Student: What is the target?

Tutor: A PadR-family transcriptional regulator from Bacillota, possibly just one domain of it.

Student: Here is its sequence: MKSNPLTESTFYILLALASEPLHGYGIIKKVELLSENTIILAAGTLYGALENLKKSHLVDQMLIQDNSRRKVYQITDTGLEVLSHDYLRMKKLCLIAESILKKGEK

The starting binder is a nanobody, numbered sequentially along its chain: QVQLVESGGGLVQAGGSLRLSCAASGRTSSLYAMGWFRQAPGKEREIVGAISGNGDSTYYADSVRGRVTISRDYAQNTVYLQMNSLKPEDTAVYYCAAGAGFGVSTLINENYIRYWGQGTQVTVSS

In silico complex, binder last:
């Protein structure tokens, strides 16, 4: 079984790529949007994270005809599984906490 | 890996209806945007419509708008294309496709299509 919980920044990077393939600047902007500007990635930090995700086979680069664009990254099938698993873990935690913290609320 | 298998094609009279099915297999297949393309003889393959991974967004090509509906059945992991008021110009091989992500944009940009089905023939006679 593969997983420690994802770090917050890794979760957002995978979530950004889950919607569609993106180049690096696109990932930065999507993470900013999704996180309501609480996660601001410097380019070096992003590309270090992408390299680690490639080594773990959660992300790869797309093999498409390059029309002057830089590298386009996509989430892999394994990356989607990992992202989904972490989402379900957090959802379960919220349901457990809700039974104690929020009794009677919807 | 994801596999996509189309069914439901066949011969139908103009004005008739037909429902195509795309059975998807693979652990993550329910997360991808899914859609339908068609290719008539001598023409380029074109999008017919797409649905997002969670079903919240759809896209339909202008040539079929108002006549087709895409839906998903997550329990059976199947995507449907309901086609009504069929015309002879709808005659084509219809292909199911899955994009490289959740959004319908991964079907609109064909470079982002990750999986294709084998195709099913639809023939509309006049």
């Amino acid at each position: 079984m593969k997983s420690n919980p994802l770090t917050e920044s890794t979760f957002y990077i995978l979530l950004a790529l889950a919607s569609e393939p993106l180049h690096g600047y696109g990932i930065i902007k999507k993470v900013e949007l999704l996180s309501e500007n609480t996660i601001i990635l410097a380019a070096g930090t992003l590309y270090g994270a992408l390299e680690n995700l490639k080594k773990s086979h959660l992300v790869d680069q797309m093999l498409i005809q390059d029309n002057s664009r830089r590298k386009v990254y996509q989430i892999t099938d394994t990356g989607l599984e990992v992202l989904s698993h972490d989402y379900l873990r957090m959802k379960k935690l919220c349901l457990i906490a809700e039974s104690i913290l929020k009794k009677g609320e919807k | 890996q994801v596999q996509l298998v189309e069914s439901g094609g066949g011969l139908v009279q103009a004005g008739g209806s037909l429902r195509l099915s795309c059975a998807a297999s693979g652990r993550t297949s329910s997360l991808y945007a899914m859609g339908w393309f068609r290719q008539a003889p001598g023409k380029e393959r074109e999008i017919v419509g797409a649905i997002s991974g969670n079903g919240d967004s759809t896209y339909y090509a202008d040539s079929v708008r108002g006549r087709v509906t895409i839906s998903r059945d997550y329990a059976q992991n199947t995507v449907y294309l309901q086609m009504n008021s069929l015309k002879p110009e709808d005659t084509a091989v219809y292909y199911c496709a899955a994009g490289a992500g959740f959004g319908v944009s991964t079907l609109i940009n064909e470079n982002y299509i990750r999986y294709w089905g084998q195709g099913t023939q639809v023939t509309v006679s006049s």

Where does it sit?

Tutor: On target helix residues A18, S19, D77, L80, E81 and S84, strand residues Q74 and I75, and loop residues E20, P21, M62, I64 and V72. All structures and binding effects here are computed, not measured. Each candidate makes swaps in the template, the best binder so far; the residues they touch are the target's.

Student: In CDR3, A100 rests on P21 and G103 hydrogen-bonds to S19, backbone to backbone. Does A100->L/G103->H raise binding?

Tutor: No, predicted binding drops sharply. No reliable pose emerges, so the contacts offer no explanation.

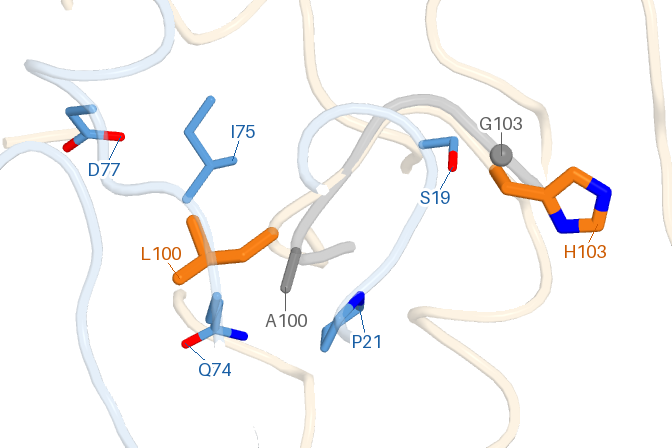
A100->L/G103->H near target S19, P21 and Q74, with old side chains gray, new ones orange and target residues blue. In every panel, a dashed line is a polar contact in that particular model; only those that persist from model to model count as bonds in the text.

Student: In CDR1, L31 and Y32 lean on L80, and Y32 hydrogen-bonds to D77. What does L31->M/Y32->R/G103->H do to affinity?

Tutor: It raises predicted affinity, and this becomes the template. M31 reaches both L80 and S84, R32 forms a salt bridge with D77, and H103 keeps the backbone bond. Binder R114 loses its own D77 bridge. Wider packing and the new charge pair may contribute, but no swap is isolated.

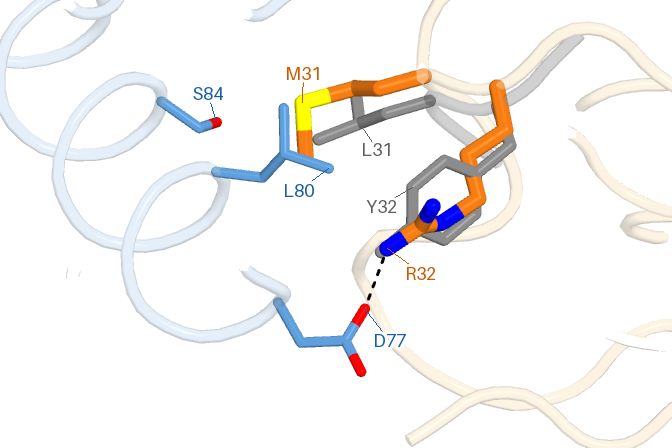
Y32->R/L31->M near target D77, L80 and S84.

Student: CDR1's T28 touches L80 and hydrogen-bonds to D77, R32's partner. Does T28->R/R32->G hurt or help?

Tutor: It hurts, in the prediction. Neither new residue keeps steady contact, and M31 leaves L80. R114 regains D77, apparently without making up for CDR1's loosened hold.

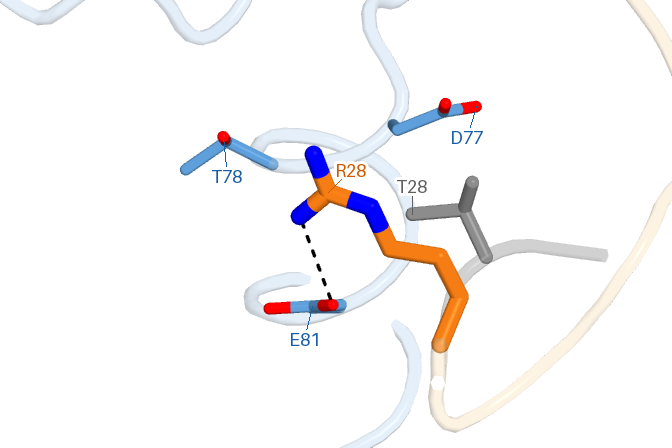
T28->R near target D77 and E81, with the old binder overlaid on the new pose.

Student: In CDR3, S105 hydrogen-bonds to E20, while N111 grazes M62 and I64. What is your estimate for S105->A/N111->H?

Tutor: Weaker binding, by this estimate. H111 settles against I64, but alanine has no hydroxyl for E20, and T28's bond to D77 disappears. The polar losses probably outweigh the packing.

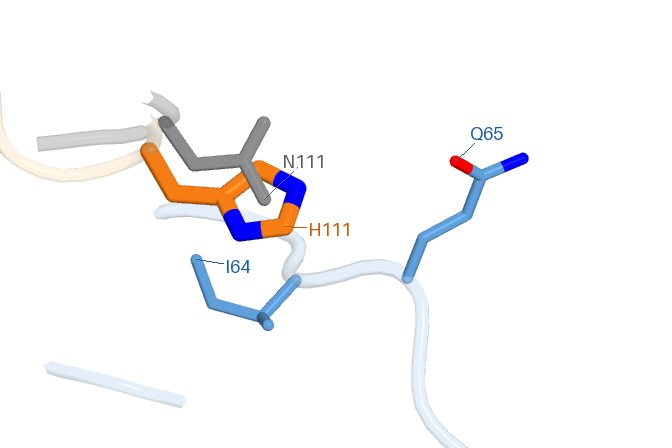
N111->H near target I64 and Q65.

Student: R32 pairs with D77, S105 with E20, and CDR3's G101 skims A18 and S19. Does R32->I/G101->I/S105->Y improve binding?

Tutor: No, computed binding is far weaker, and the pose changes. I32 has no steady partner, I101 lies on L80 and E81, and Y105 bonds to A18's backbone. Added bulk and lost polar anchors may both displace the binder.

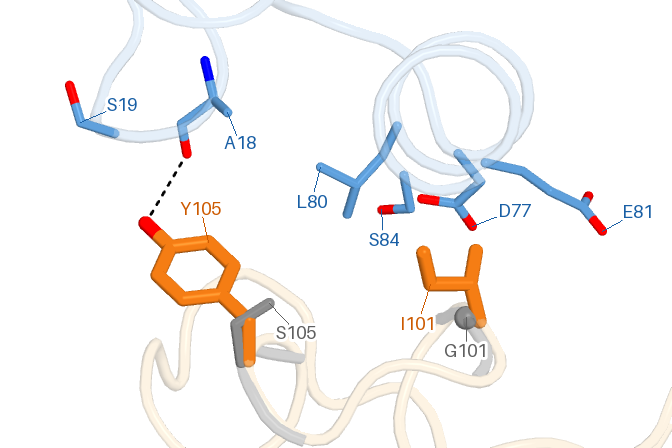
G101->I/S105->Y near target A18, L80 and E81, with the old binder overlaid on the new pose.

Student: M31 covers L80 and S84, and CDR3's Y112 covers P21 and M62. How does M31->Y/Y112->L affect affinity?

Tutor: Predicted affinity falls steeply, with no dependable pose. Leucine may cover that nonpolar patch less well than a ring, though tyrosine at 31 could also be responsible.

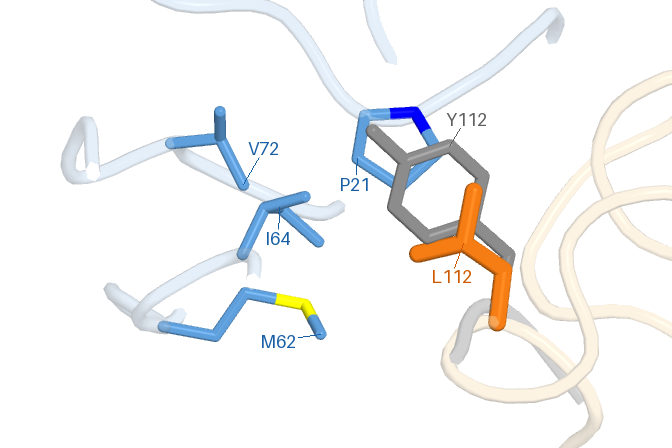
Y112->L near target P21, M62 and I64.

Student: CDR1's R27 brushes E81, G101 lies by A18 and S19, and CDR3's Y115 hydrogen-bonds to D77. Is R27->L/G101->S/Y115->R a help or a hindrance?

Tutor: A major hindrance to modelled binding, leaving the pose uncertain. Perhaps position 101 has no room for a side chain, but the three effects can't be separated.

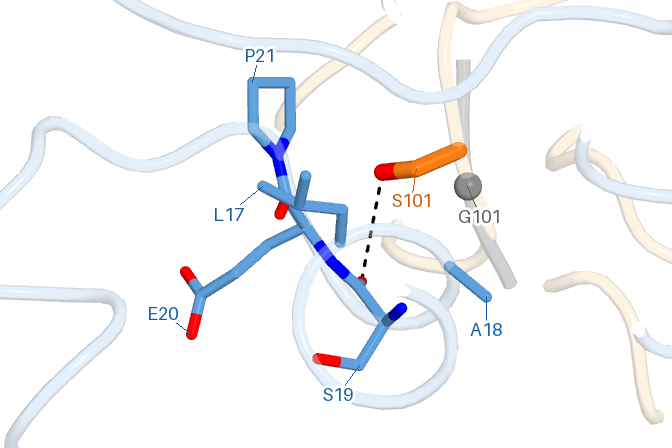
G101->S near target A18, S19 and E20.

Student: In CDR3, T106 sits against E20 and R114 against Q74. Would you expect T106->N/R114->Q to strengthen, weaken or preserve binding?

Tutor: I'd expect it to weaken binding. N106 stays on E20 and bonds to S19's backbone, and Q114 bonds to Q74. Those gains don't explain the decline; removing a positive charge near acidic D77 might.

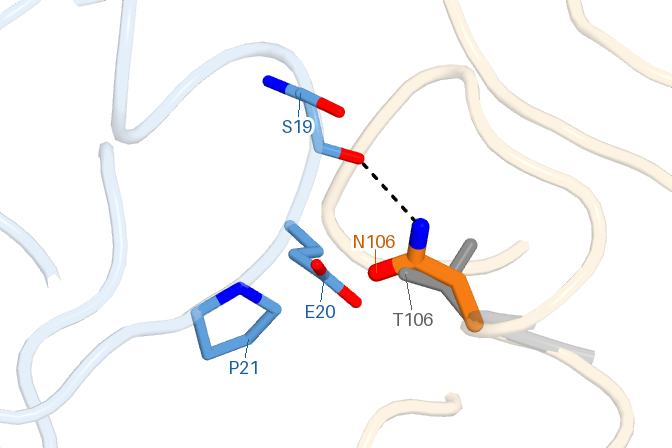
T106->N near target S19, E20 and P21.

Student: T28 contacts D77 and L80, and CDR3's F102 makes backbone bonds with A18 and S19. Does T28->Y/F102->R raise binding?

Tutor: No, the prediction is much worse and gives no trustworthy pose. A ring may crowd position 28, or arginine may suit 102 poorly.

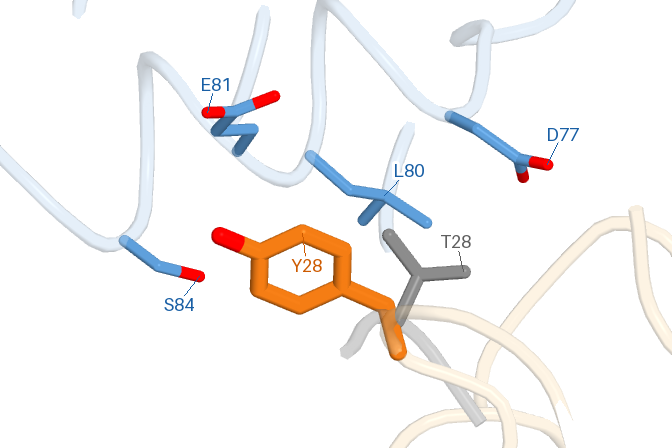
T28->Y near target D77, L80 and E81.

Student: With M31 on L80 and S84, and R32 bridging to D77, what does M31->H/R32->Y do?

Tutor: Nothing meaningful; predicted affinity holds steady and the template stays. H31 touches L80 and bonds to A18's backbone. Y32 bonds to D77 and touches L80, while R114 recovers its salt bridge. D77 seems to accept either arrangement.

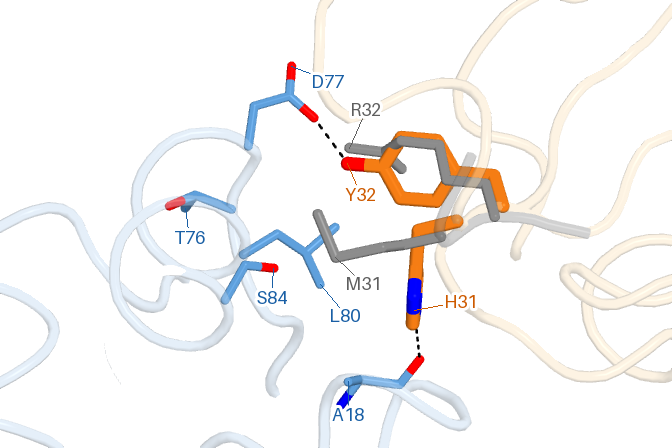
M31->H/R32->Y near target A18, D77 and L80.

Student: A100 touches P21, and F102 lies on S19 besides making its backbone bonds. Does A100->L/F102->A hurt or help?

Tutor: It helps computed binding, giving a new template. L100 spans P21 and Q74, A102 retains both backbone bonds without a ring, and R114 bridges to D77. Leucine probably fills space better. Both swaps from the first candidate are now present, so their effect evidently depends on the surrounding residues.

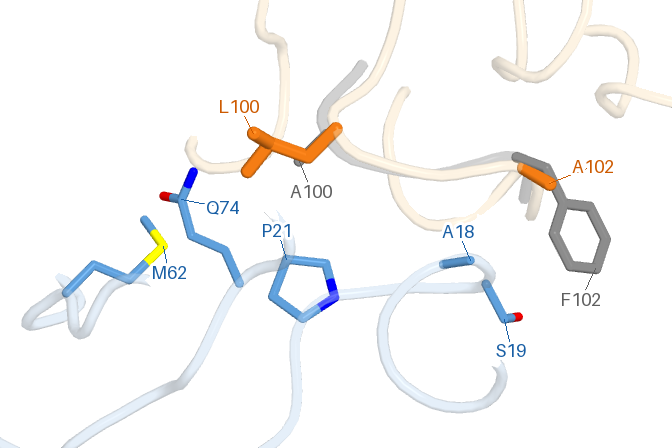
A100->L/F102->A near target A18, S19, P21 and Q74.

Student: L100 now spans P21 and Q74, and G101 hardly meets A18 and S19. Your estimate for L100->V/G101->F?

Tutor: Far weaker binding, by this estimate, with no convincing pose. Every replacement of G101 has accompanied a large drop, suggesting the loop needs glycine's smallness or flexibility, though none came alone.

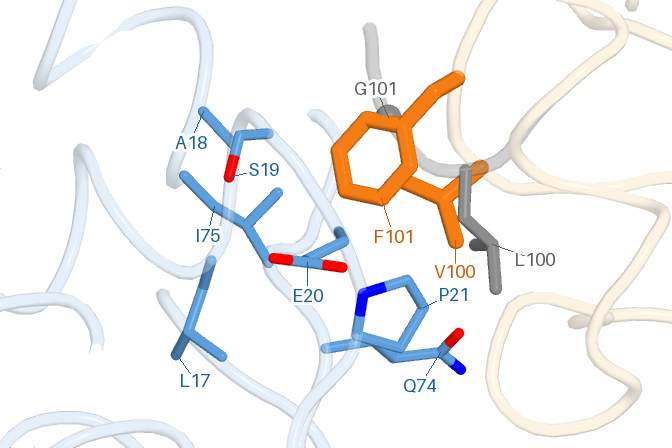
G101->F/L100->V near target A18, S19, P21 and Q74.

Student: R32 holds D77, L100 holds P21 and Q74, and CDR3's L107 has no steady partner. Does R32->Y/L100->G/L107->V increase binding?

Tutor: No, it lowers predicted binding. Y32 again meets D77 and L80, V107 stays free, and G100 only grazes L17 and P21. Since Y32 was tolerated earlier, losing leucine's packing at 100 is the likelier cause.

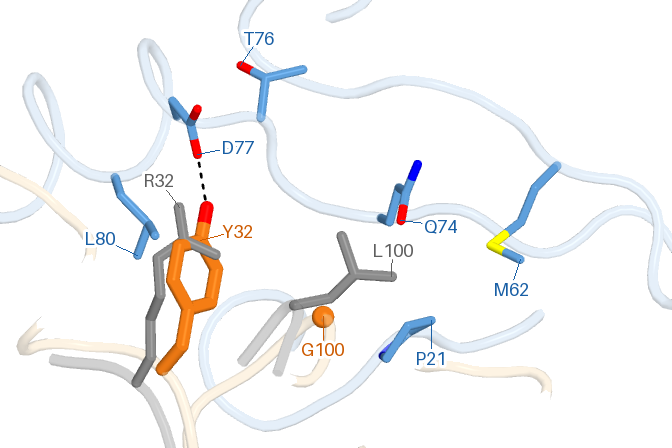
L100->G/R32->Y near target P21, Q74, D77 and L80.

Student: L100 and Y112 share P21, with Y112 also on M62 and I64. What does L100->F/Y112->P do to affinity?

Tutor: It cuts modelled affinity severely, and no clear pose remains. Proline removes the aromatic ring and constrains the backbone, while phenylalanine may overfill position 100.

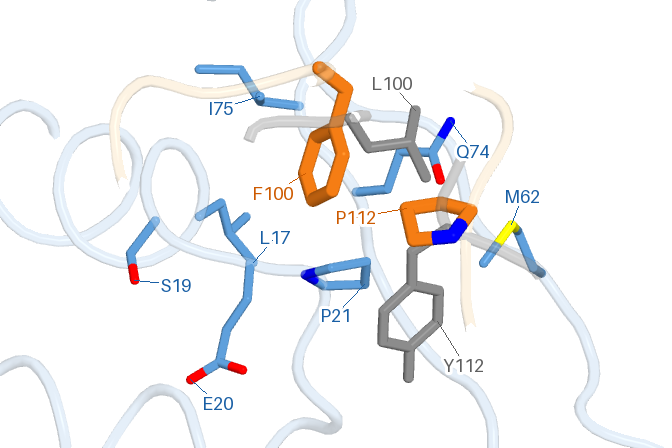
L100->F/Y112->P near target P21, M62 and Q74.

Student: Given L100 on P21 and Q74, and S105 bonded to E20, does L100->N/S105->P help or hurt?

Tutor: It hurts badly, in the prediction. N100 keeps both contacts and adds a bond to Q74, but P105 loses E20. Proline cannot donate a hydrogen bond and may distort the loop; asparagine is also less hydrophobic than leucine.

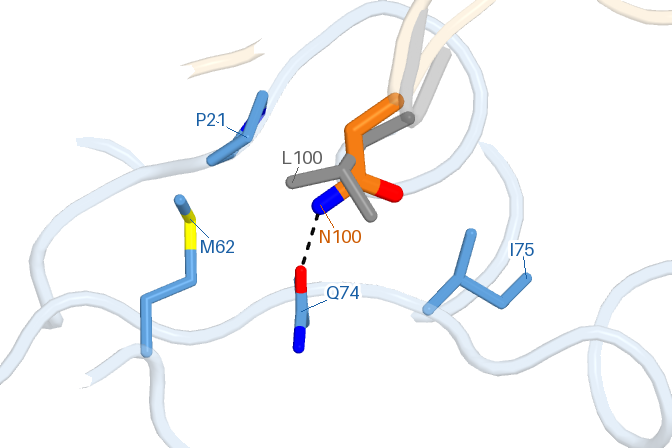
L100->N near target P21, M62 and Q74.

Student: R27 now forms a salt bridge with E81, and L107 still lacks a partner. Would R27->K/L107->I strengthen, weaken or preserve binding?

Tutor: Strengthen it, by this estimate, so this becomes the template. K27 scarcely reaches E81 and I107 makes no steady contact, so the contacts leave the gain unexplained.

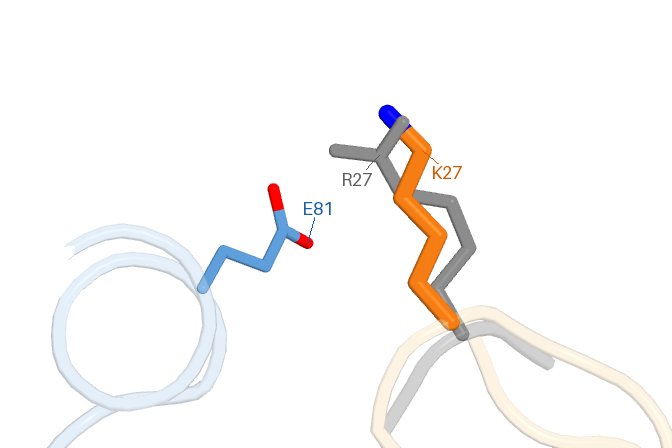
R27->K near target E81.

Student: T106 rests on E20, and Y112 on P21, M62 and I64. Does T106->N/Y112->M raise binding?

Tutor: No, predicted binding falls a long way. N106 again bonds to S19's backbone, but M112 retains only P21. Uncovering M62 and I64 is probably costly, though N106 also appeared in an earlier weaker candidate.

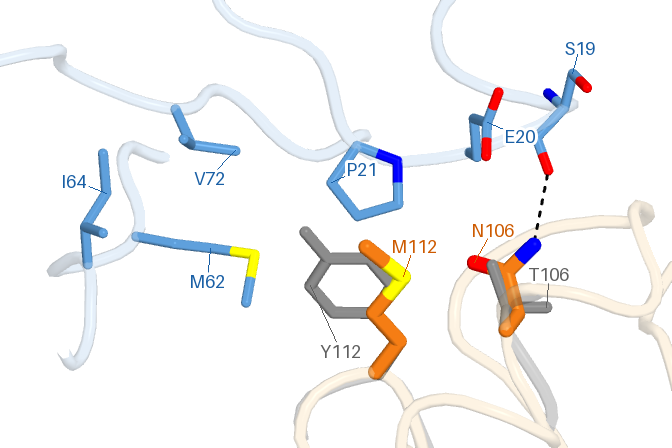
Y112->M/T106->N near target S19, E20, P21, M62 and I64.

Student: S105 bonds to E20, and Y112 covers that same nonpolar patch. What does S105->N/Y112->R do to affinity?

Tutor: It lowers computed affinity greatly. N105 preserves the E20 bond, whereas R112 keeps only P21, again pointing to lost coverage of M62 and I64.

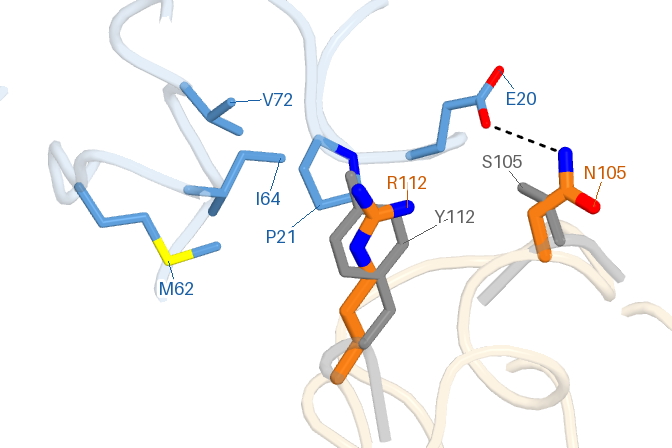
Y112->R/S105->N near target E20, P21, M62 and I64.

Student: Which design is best overall?

Tutor: The one carrying R27->K/L31->M/Y32->R/A100->L/F102->A/G103->H/L107->I. It is predicted to bind far better than the start, with a confidently modelled interface: QVQLVESGGGLVQAGGSLRLSCAASGKTSSMRAMGWFRQAPGKEREIVGAISGNGDSTYYADSVRGRVTISRDYAQNTVYLQMNSLKPEDTAVYYCAAGLGAHVSTIINENYIRYWGQGTQVTVSS

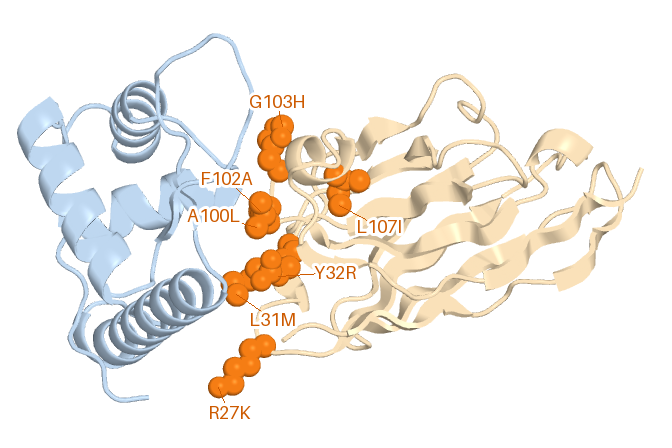
The final complex, target pale blue and binder pale orange, with side chains changed from the start as orange spheres.

Student: What does this target want from a binder?

Tutor: The predictions favor nonpolar packing flanked by polar anchors. Binder Y112 covers target P21, M62 and I64, while L100 ends up against M62 and Q74. Binder positions 102 and 103 bond through their backbones to target A18 and S19, and alanine suffices at 102. Target E20 suits a small hydrogen-bond donor at 105, with T106 alongside. Target D77 takes positive or hydrogen-bonding partners, here R32, R114 and Y115, and target L80 takes packing from T28 and M31.

The predictions disfavor replacing Y112 or G101, enlarging T28, shrinking L100, and removing the donors at 32 or 105. Because the swaps came in groups, each preference remains an inference.